# Tuning a minibinder against a Nocardia DUF397 protein

The target, a DUF397 domain-containing protein from Nocardia: MATTARRQGPDSGWFTSSFSNNGNQCVEVRITDEQVYVRDSKFQATPETPHPTIAVPTTLWTTFLHCLLLGSPHPTVSAHVTPDGSATLRHAGTTLEFTAEEWTAFVAGVRENEFAVVG

The starting binder, 89 residues long: SYYLSEKLKEKIDEAVEQVREFIDDEELIKKVKKILERVLKKVKNGEKNYRVGVNSDYGIMLKIIIEKRSEDGIDIEITIDIYDYPKPN

A model of the two together, with the target as the first chain:
């Protein structure tokens, strides 16, 4: 079917890096005017186990992305990267674990400004 | 890329032309084209669905949604959502 372009509100909905090789195993991001949300698309949520989601204020998200590109730690949003490229993302008591493939694609998207809060 | 079929090139050109109706930013349009080329190649190779964001320096965000519309993977639909954030003043 044909392509559709349309205007949307301030909530981006969930989206991923254009460098992801698998849409079912990736870092998912959702940008709103006050918060950025991050979740793991490979997590299988149940009624007893809702989808774990990191929520980061937009100002902190912007500085976190800057720190990622510099290879520097951010004071409150923690990304611990192992030598194989896998990563643990933590903020405000919530932890997400990403494979090397997922994290590498996310960082490539960060370099291309795919996750920047526009302002 | 040389790996896109002629049919996918036509869909990319159509999507780019629809974006031009809203956006007069050639750098952003080049990013959209690159992303579509990259993602549609992956969808052709068996990936099901992509939802990808593209930002500009001028406060515009695009979300490119690519869905296979049938379980056998024959139909592909492209939706481009445009988020036009207000300027500071």
């Amino acid at each position: 079917m044909a392509t559709t372009a349309r205007r949307q509100g301030p909530d981006s909905g969930w989206f991923t890096s254009s460098f992801s090789n698998n849409g079912n195993q990736c870092v998912e991001v959702r940008i709103t005017d006050e918060q950025v949300y991050v979740r793991d698309s490979k997590f299988q949520a149940t009624p007893e186990t809702p989808h774990p989601t990191i929520a980061v204020p937009t100002t902190l998200w912007t500085t976190f992305l800057h720190c990622l590109l510099l290879g520097s730690p951010h004071p409150t949003v923690s990304a611990h990267v192992t030598p194989d490229g896998s990563a643990t993302l933590r903020h405000a008591g919530t932890t997400l674990e990403f494979t090397a493939e997922e994290w590498t694609a996310f960082v490539a998207g960060v370099r291309e400004n795919e996750f920047a809060v526009v302002g | 890329s040389y790996y896109l079929s002629e049919k996918l090139k036509e869909k990319i050109d159509e999507a780019v032309e629809q974006v031009r109706e809203f956006i007069d930013d050639e750098e952003l349009i080049k990013k959209v084209k690159k992303i579509l080329e990259r993602v549609l190649k992956k969808v052709k190779n068996g990936e099901k669905n992509y939802r990808v964001g593209v930002n500009s320096d001028y406060g515009i965000m695009l979300k490119i949604i690519i869905e296979k519309r049938s379980e056998d993977g024959i139909d592909i639909e492209i939706t481009i959502d445009i988020y036009d954030y207000p300027k500071p003043n």

The site is mostly loops. The binder's third strand pairs with a short target strand around Thr4 to Arg6, while its other strands and second helix meet target Ser12 to Asn21. Binder Asn55 reaches the target's C-terminal tail.

All structures and binding changes here are computed, not measured in the lab. Each round tests swaps in the reference, the best binder so far.

## The paired strand and its surroundings

Round 1 combines p.Lys11Met, p.Arg38Val and p.Ile76Arg, and the binder's predicted hold is weaker. In the reference, Lys11 hydrogen-bonds to target Met1's backbone, Arg38 engages target Ser18 and Phe19, and Ile76 grazes target Met1. The variant cannot be placed reliably, and no single swap can be blamed. All are dropped.

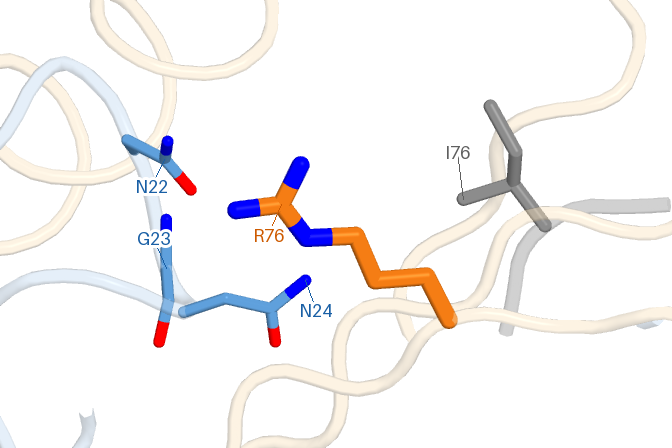
p.Ile76Arg overlaid on the reference pose, with the old side chain gray, the new one orange and target Asn22, Gly23 and Asn24 blue. Each close-up shows one of several predicted models, with close polar atoms joined by dashes; the description keeps to bonds found in a majority of the models.

With p.Ile78Gln in round 2, predicted binding is weaker than for the reference. Binder Ile78 rests against target Thr3 and pairs backbones with target Thr4; glutamine yields no dependable pose. Isoleucine's branched, greasy side chain probably steadies this strand, and it stays.

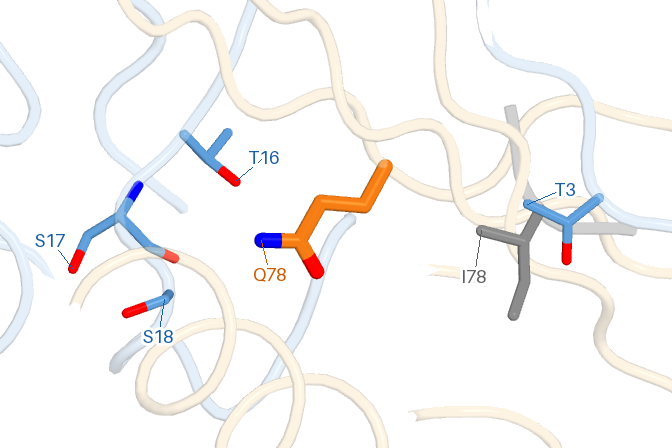
p.Ile78Gln overlaid on the reference pose, near target Thr3 and Thr16 to Ser18.

My read on round 3's p.Arg51Leu, p.Asn55Phe and p.Asp84Tyr: probably no real difference in predicted affinity. Binder position 51 lets go of target Trp14 to Thr16, position 55 loses its hydrogen bonds to the tail, and position 84 trades a salt bridge with target Arg7 for packing. New packing between binder Val54 and target Glu114 hardly explains this tolerance. The reference stands.

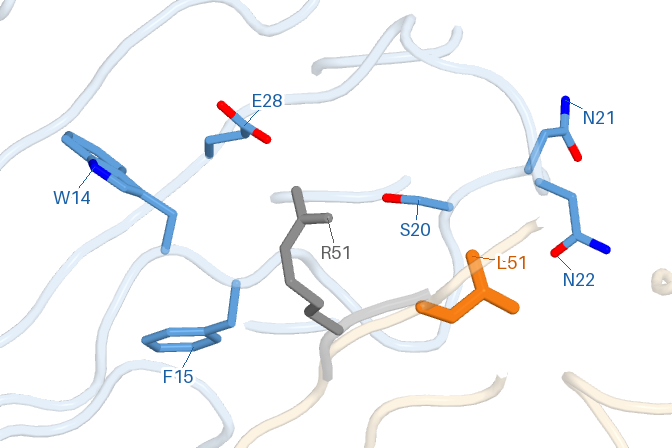
p.Arg51Leu near target Trp14, Phe15 and Ser20 to Asn22.

Computationally, round 4's p.Ile76Val binds comparably to the reference. The smaller side chain brushes target Ala2 instead of Met1, a marginal contact either way, and is not kept.

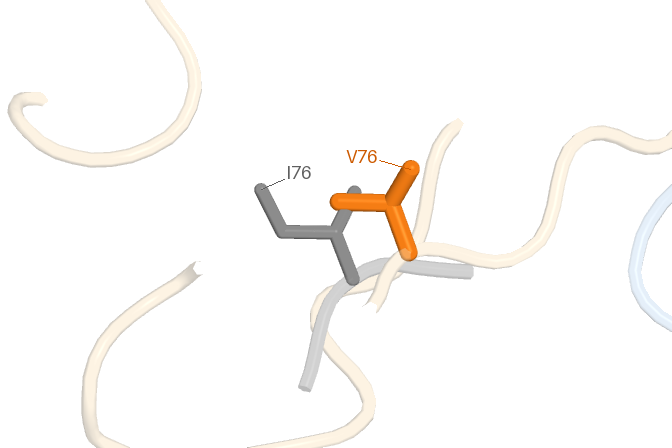
p.Ile76Val, with no target residue close enough to draw.

In round 5's p.Val39Glu, p.Asp81Lys and p.Asp84Gly variant, the modelled hold is weaker. Binder Val39 originally sits against target Ser18, and the aspartates form salt bridges with target Arg6 and Arg7. Removing acids beside arginines could hurt, but the new pose is uncertain and no swap is isolated. None is kept.

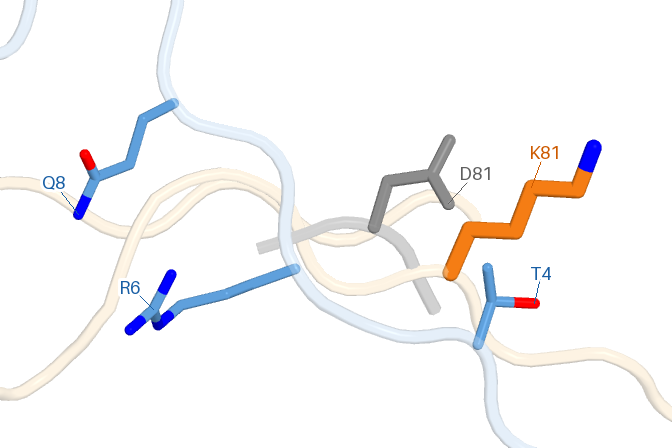
p.Asp81Lys near target Thr4, Arg6 and Gln8.

## The Phe15 patch and nearby packing

With p.Lys63Ile in round 6, predicted binding is stronger, and this becomes the reference. Isoleucine gives up lysine's hydrogen bond to target Ser12's backbone but still lies against target Ser12 and Phe15. A nonpolar side chain probably suits the aromatic ring better than a charged one. Elsewhere, binder Glu47 picks up target Asn22 and Gly23.

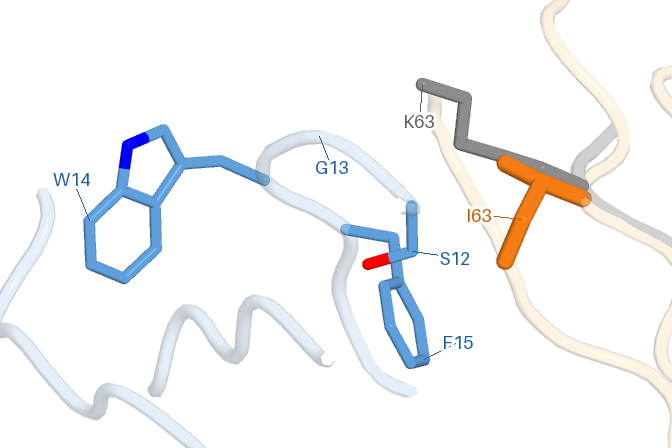
p.Lys63Ile beside target Ser12 to Phe15.

My read on round 7's p.Ile78Glu: probably a large loss in predicted affinity. Binder Ile78 now only skims target Ala2 and Thr3, yet glutamate leaves no reliable pose. As with glutamine, the cost may lie in unsettling the binder's strand. Isoleucine stays.

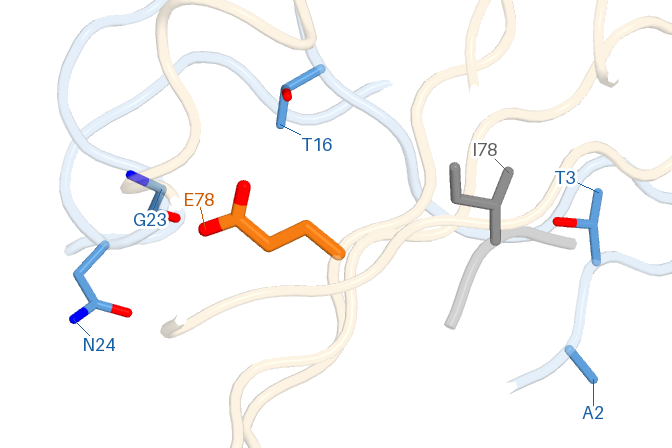
p.Ile78Glu overlaid on the reference pose, near target Ala2, Thr3 and Thr16.

In round 8, the binder carrying p.Phe22Ile is computed to bind comparably to the reference. Binder Phe22 has no consistent partner at this stage, while isoleucine settles against target Ala5. The added nonpolar contact brings no clear benefit, so phenylalanine remains.

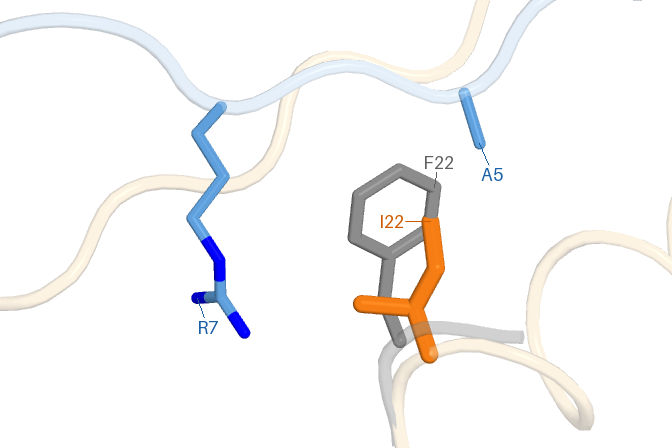
p.Phe22Ile near target Ala5 and Arg7.

In round 9's p.Ile63Glu variant, the predicted hold is much weaker. Isoleucine's packing against target Ser12 and Phe15 gives way to an uncertain pose. Isoleucine stays, having outperformed both lysine and glutamate, which suggests this patch dislikes burying either charge.

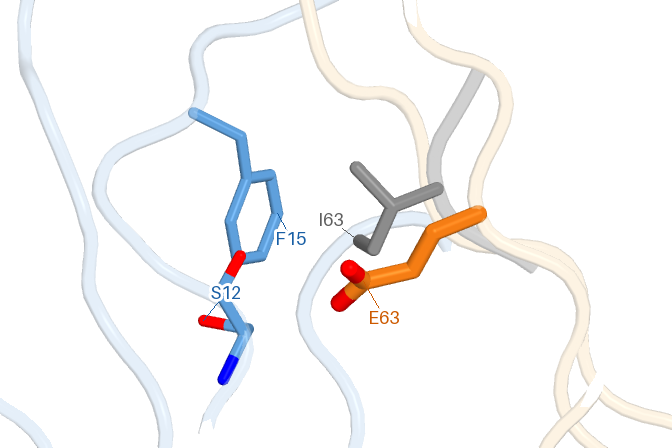
p.Ile63Glu beside target Ser12 and Phe15.

## The loop from Ser18 to Asn24

With p.Ile35Asn in round 10, expected binding is about the same. Both side chains lean on target Ser18, whose small polar surface apparently accepts either chemistry. The reference is unchanged.

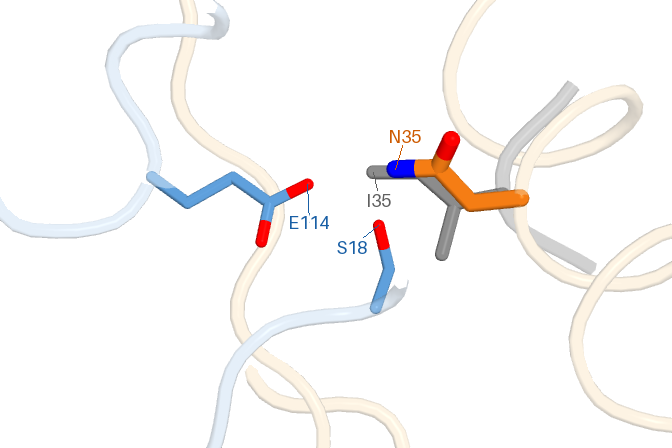
p.Ile35Asn near target Ser18 and Glu114.

My read on round 11's p.Tyr50Arg: probably a large gain in predicted affinity, and it is carried forward. Tyrosine hydrogen-bonds to the backbone of target Ser20 and Asn21, whereas arginine keeps only the Ser20 link. Nearby, binder Lys42 leaves target Ser18 and Ser20 for Phe19 and Asn21, and binder Lys44 bonds to target Asn21's backbone. Arginine's charged tip suits backbone carbonyls, though the benefit may also come from these rearranged neighbours.

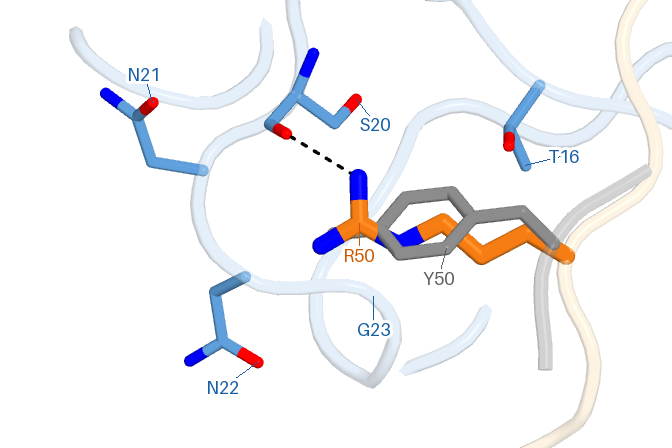
p.Tyr50Arg beside target Thr16 and Ser20 to Gly23.

Computationally, round 12's p.Arg50Gln binds far less favorably than the reference. Glutamine loses the bond to target Ser20, and binder Lys42 and Lys44 lose theirs to target Asn21. Since neutral tyrosine also trails arginine, reach combined with positive charge probably matters. Arginine stays.

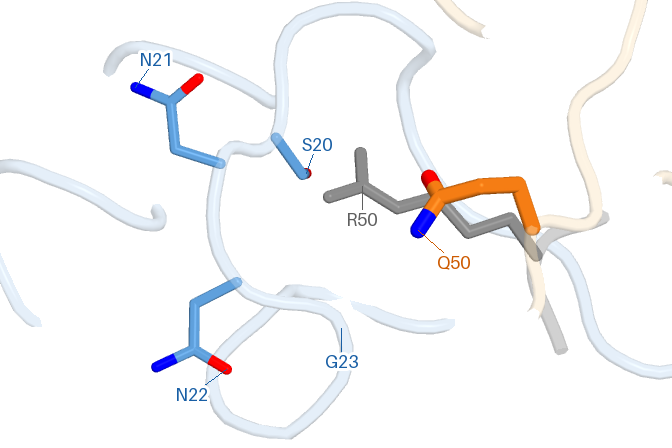
p.Arg50Gln beside target Ser20 to Gly23.

## Around Pro10 and the target's termini

In round 13's p.Arg38Thr, p.Asn55Gln and p.Tyr83Asn variant, the modelled hold is much weaker. Binder Thr38 merely grazes target Ser18, losing arginine's hydrogen bond there and its packing with target Phe19. Binder Gln55 keeps target Ala116 and Val118 but loses Asn113. Binder Asn83 abandons tyrosine's broad contact with target Gln8 to Ser12. Any of these losses could contribute, and the set is dropped.

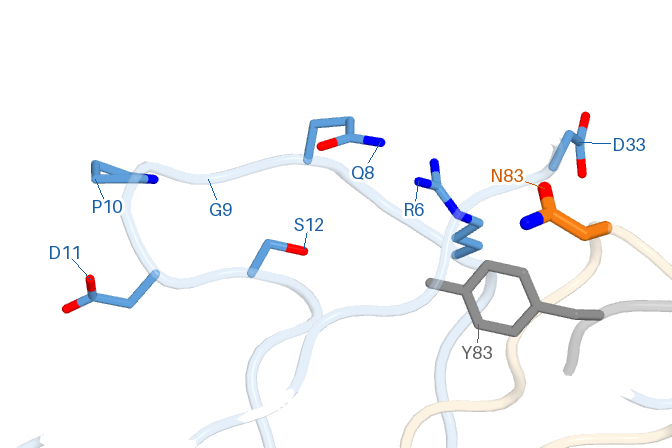
p.Tyr83Asn near target Gln8 to Ser12 and Asp33.

With p.Pro86Lys in round 14, predicted binding is about the same. Neither residue contacts the target consistently, and although the salt bridge from binder Asp84 to target Arg7 disappears, there is no evident cost. The reference stands.

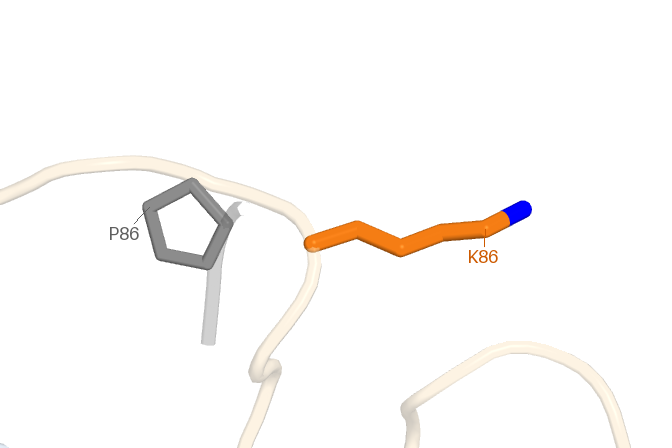
p.Pro86Lys, with no target residue within drawing range.

My read on round 15's p.Leu8His, p.Tyr85Arg and p.Pro86Lys: probably a gain in predicted affinity, and all three are carried forward. Where binder Tyr85 only brushes target Pro10, arginine bonds to that residue's backbone and nestles against target Pro10 and Val118. Binder positions 8 and 86 lack lasting contacts before and after. Arginine is thus a plausible contributor, but it is never tested alone, so the gain belongs to the set.

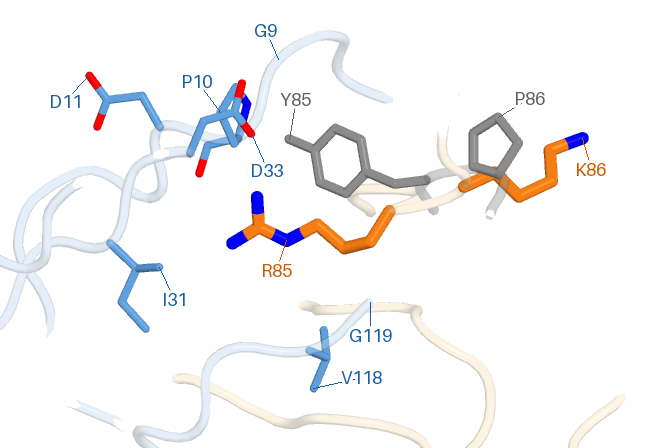
p.Tyr85Arg and p.Pro86Lys near target Pro10, Asp11, Asp33 and Val118.

Round 16's binder, carrying p.Ile35Tyr, p.Asn55His and p.Lys87Arg, is computed to bind comparably to the reference. Binder Tyr35 adds a hydrogen bond to target Glu114, and binder His55 preserves the backbone bonds to target Asn113 and Ala116. Binder position 87 moves from grazing target Gly119 to sitting near the like-charged target Arg7. These effects may cancel, and none of the swaps is kept.

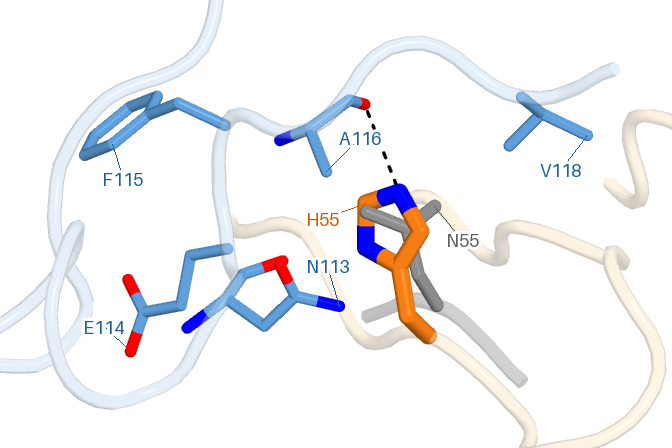
p.Asn55His beside target Asn113 to Ala116 and Val118.

In round 17's p.Gln18Asn variant, the predicted hold is essentially unchanged. The shorter amide keeps its contacts with target Ala2 but misses target Thr4's backbone, suggesting that bond is dispensable. Glutamine remains.

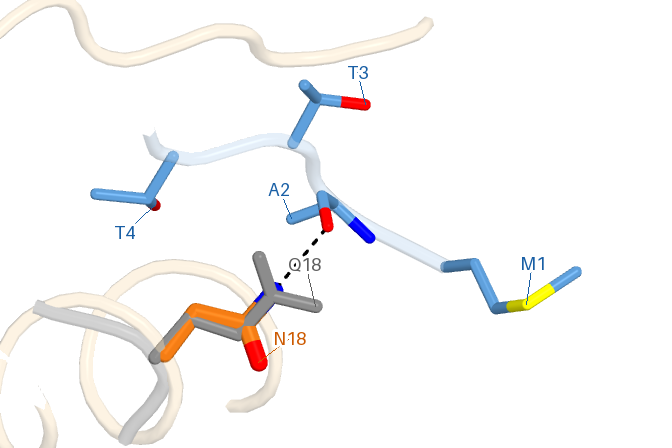
p.Gln18Asn beside target Met1 to Thr4.

## The whole interface

The best design comes from round 15 and carries p.Leu8His, p.Tyr50Arg, p.Lys63Ile, p.Tyr85Arg and p.Pro86Lys. Its interface is confidently modelled, and its predicted binding is far better than the starting binder's.

Its sequence: SYYLSEKHKEKIDEAVEQVREFIDDEELIKKVKKILERVLKKVKNGEKNRRVGVNSDYGIMLIIIIEKRSEDGIDIEITIDIYDRKKPN

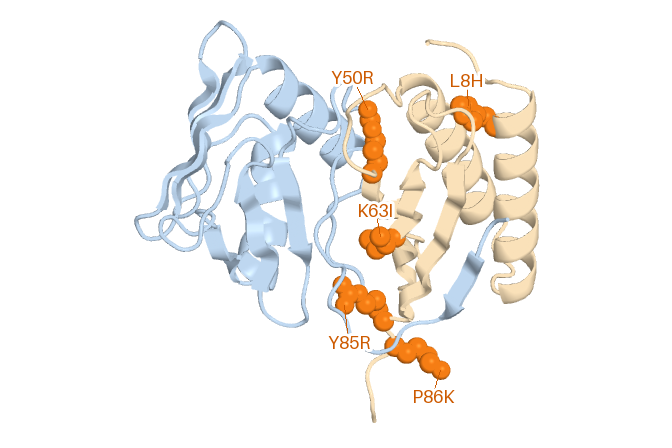
The final complex, with the target pale blue, the binder pale orange and side chains changed from the start as orange spheres.

The predictions favor a binder whose strand, through Ile78, Ile80 and Ile82, pairs with the target's N-terminal backbone. The clearest side-chain preferences are nonpolar isoleucine at binder position 78, isoleucine at 63 against target Phe15, and long, positive arginine at 50 beside target Ser20.

Grouped swaps give softer support for binder Arg85 near target Pro10, binder Arg38 at target Ser18 and Phe19, a large aromatic at binder position 83, and an acid at 81 facing the target's arginines. Binder positions 18, 22, 35, 76 and 86 tolerate the alternatives tried. What the predictions disfavor is glutamine or glutamate at 78, either charge at 63, and trading the arginine at 50 for neutral tyrosine or glutamine.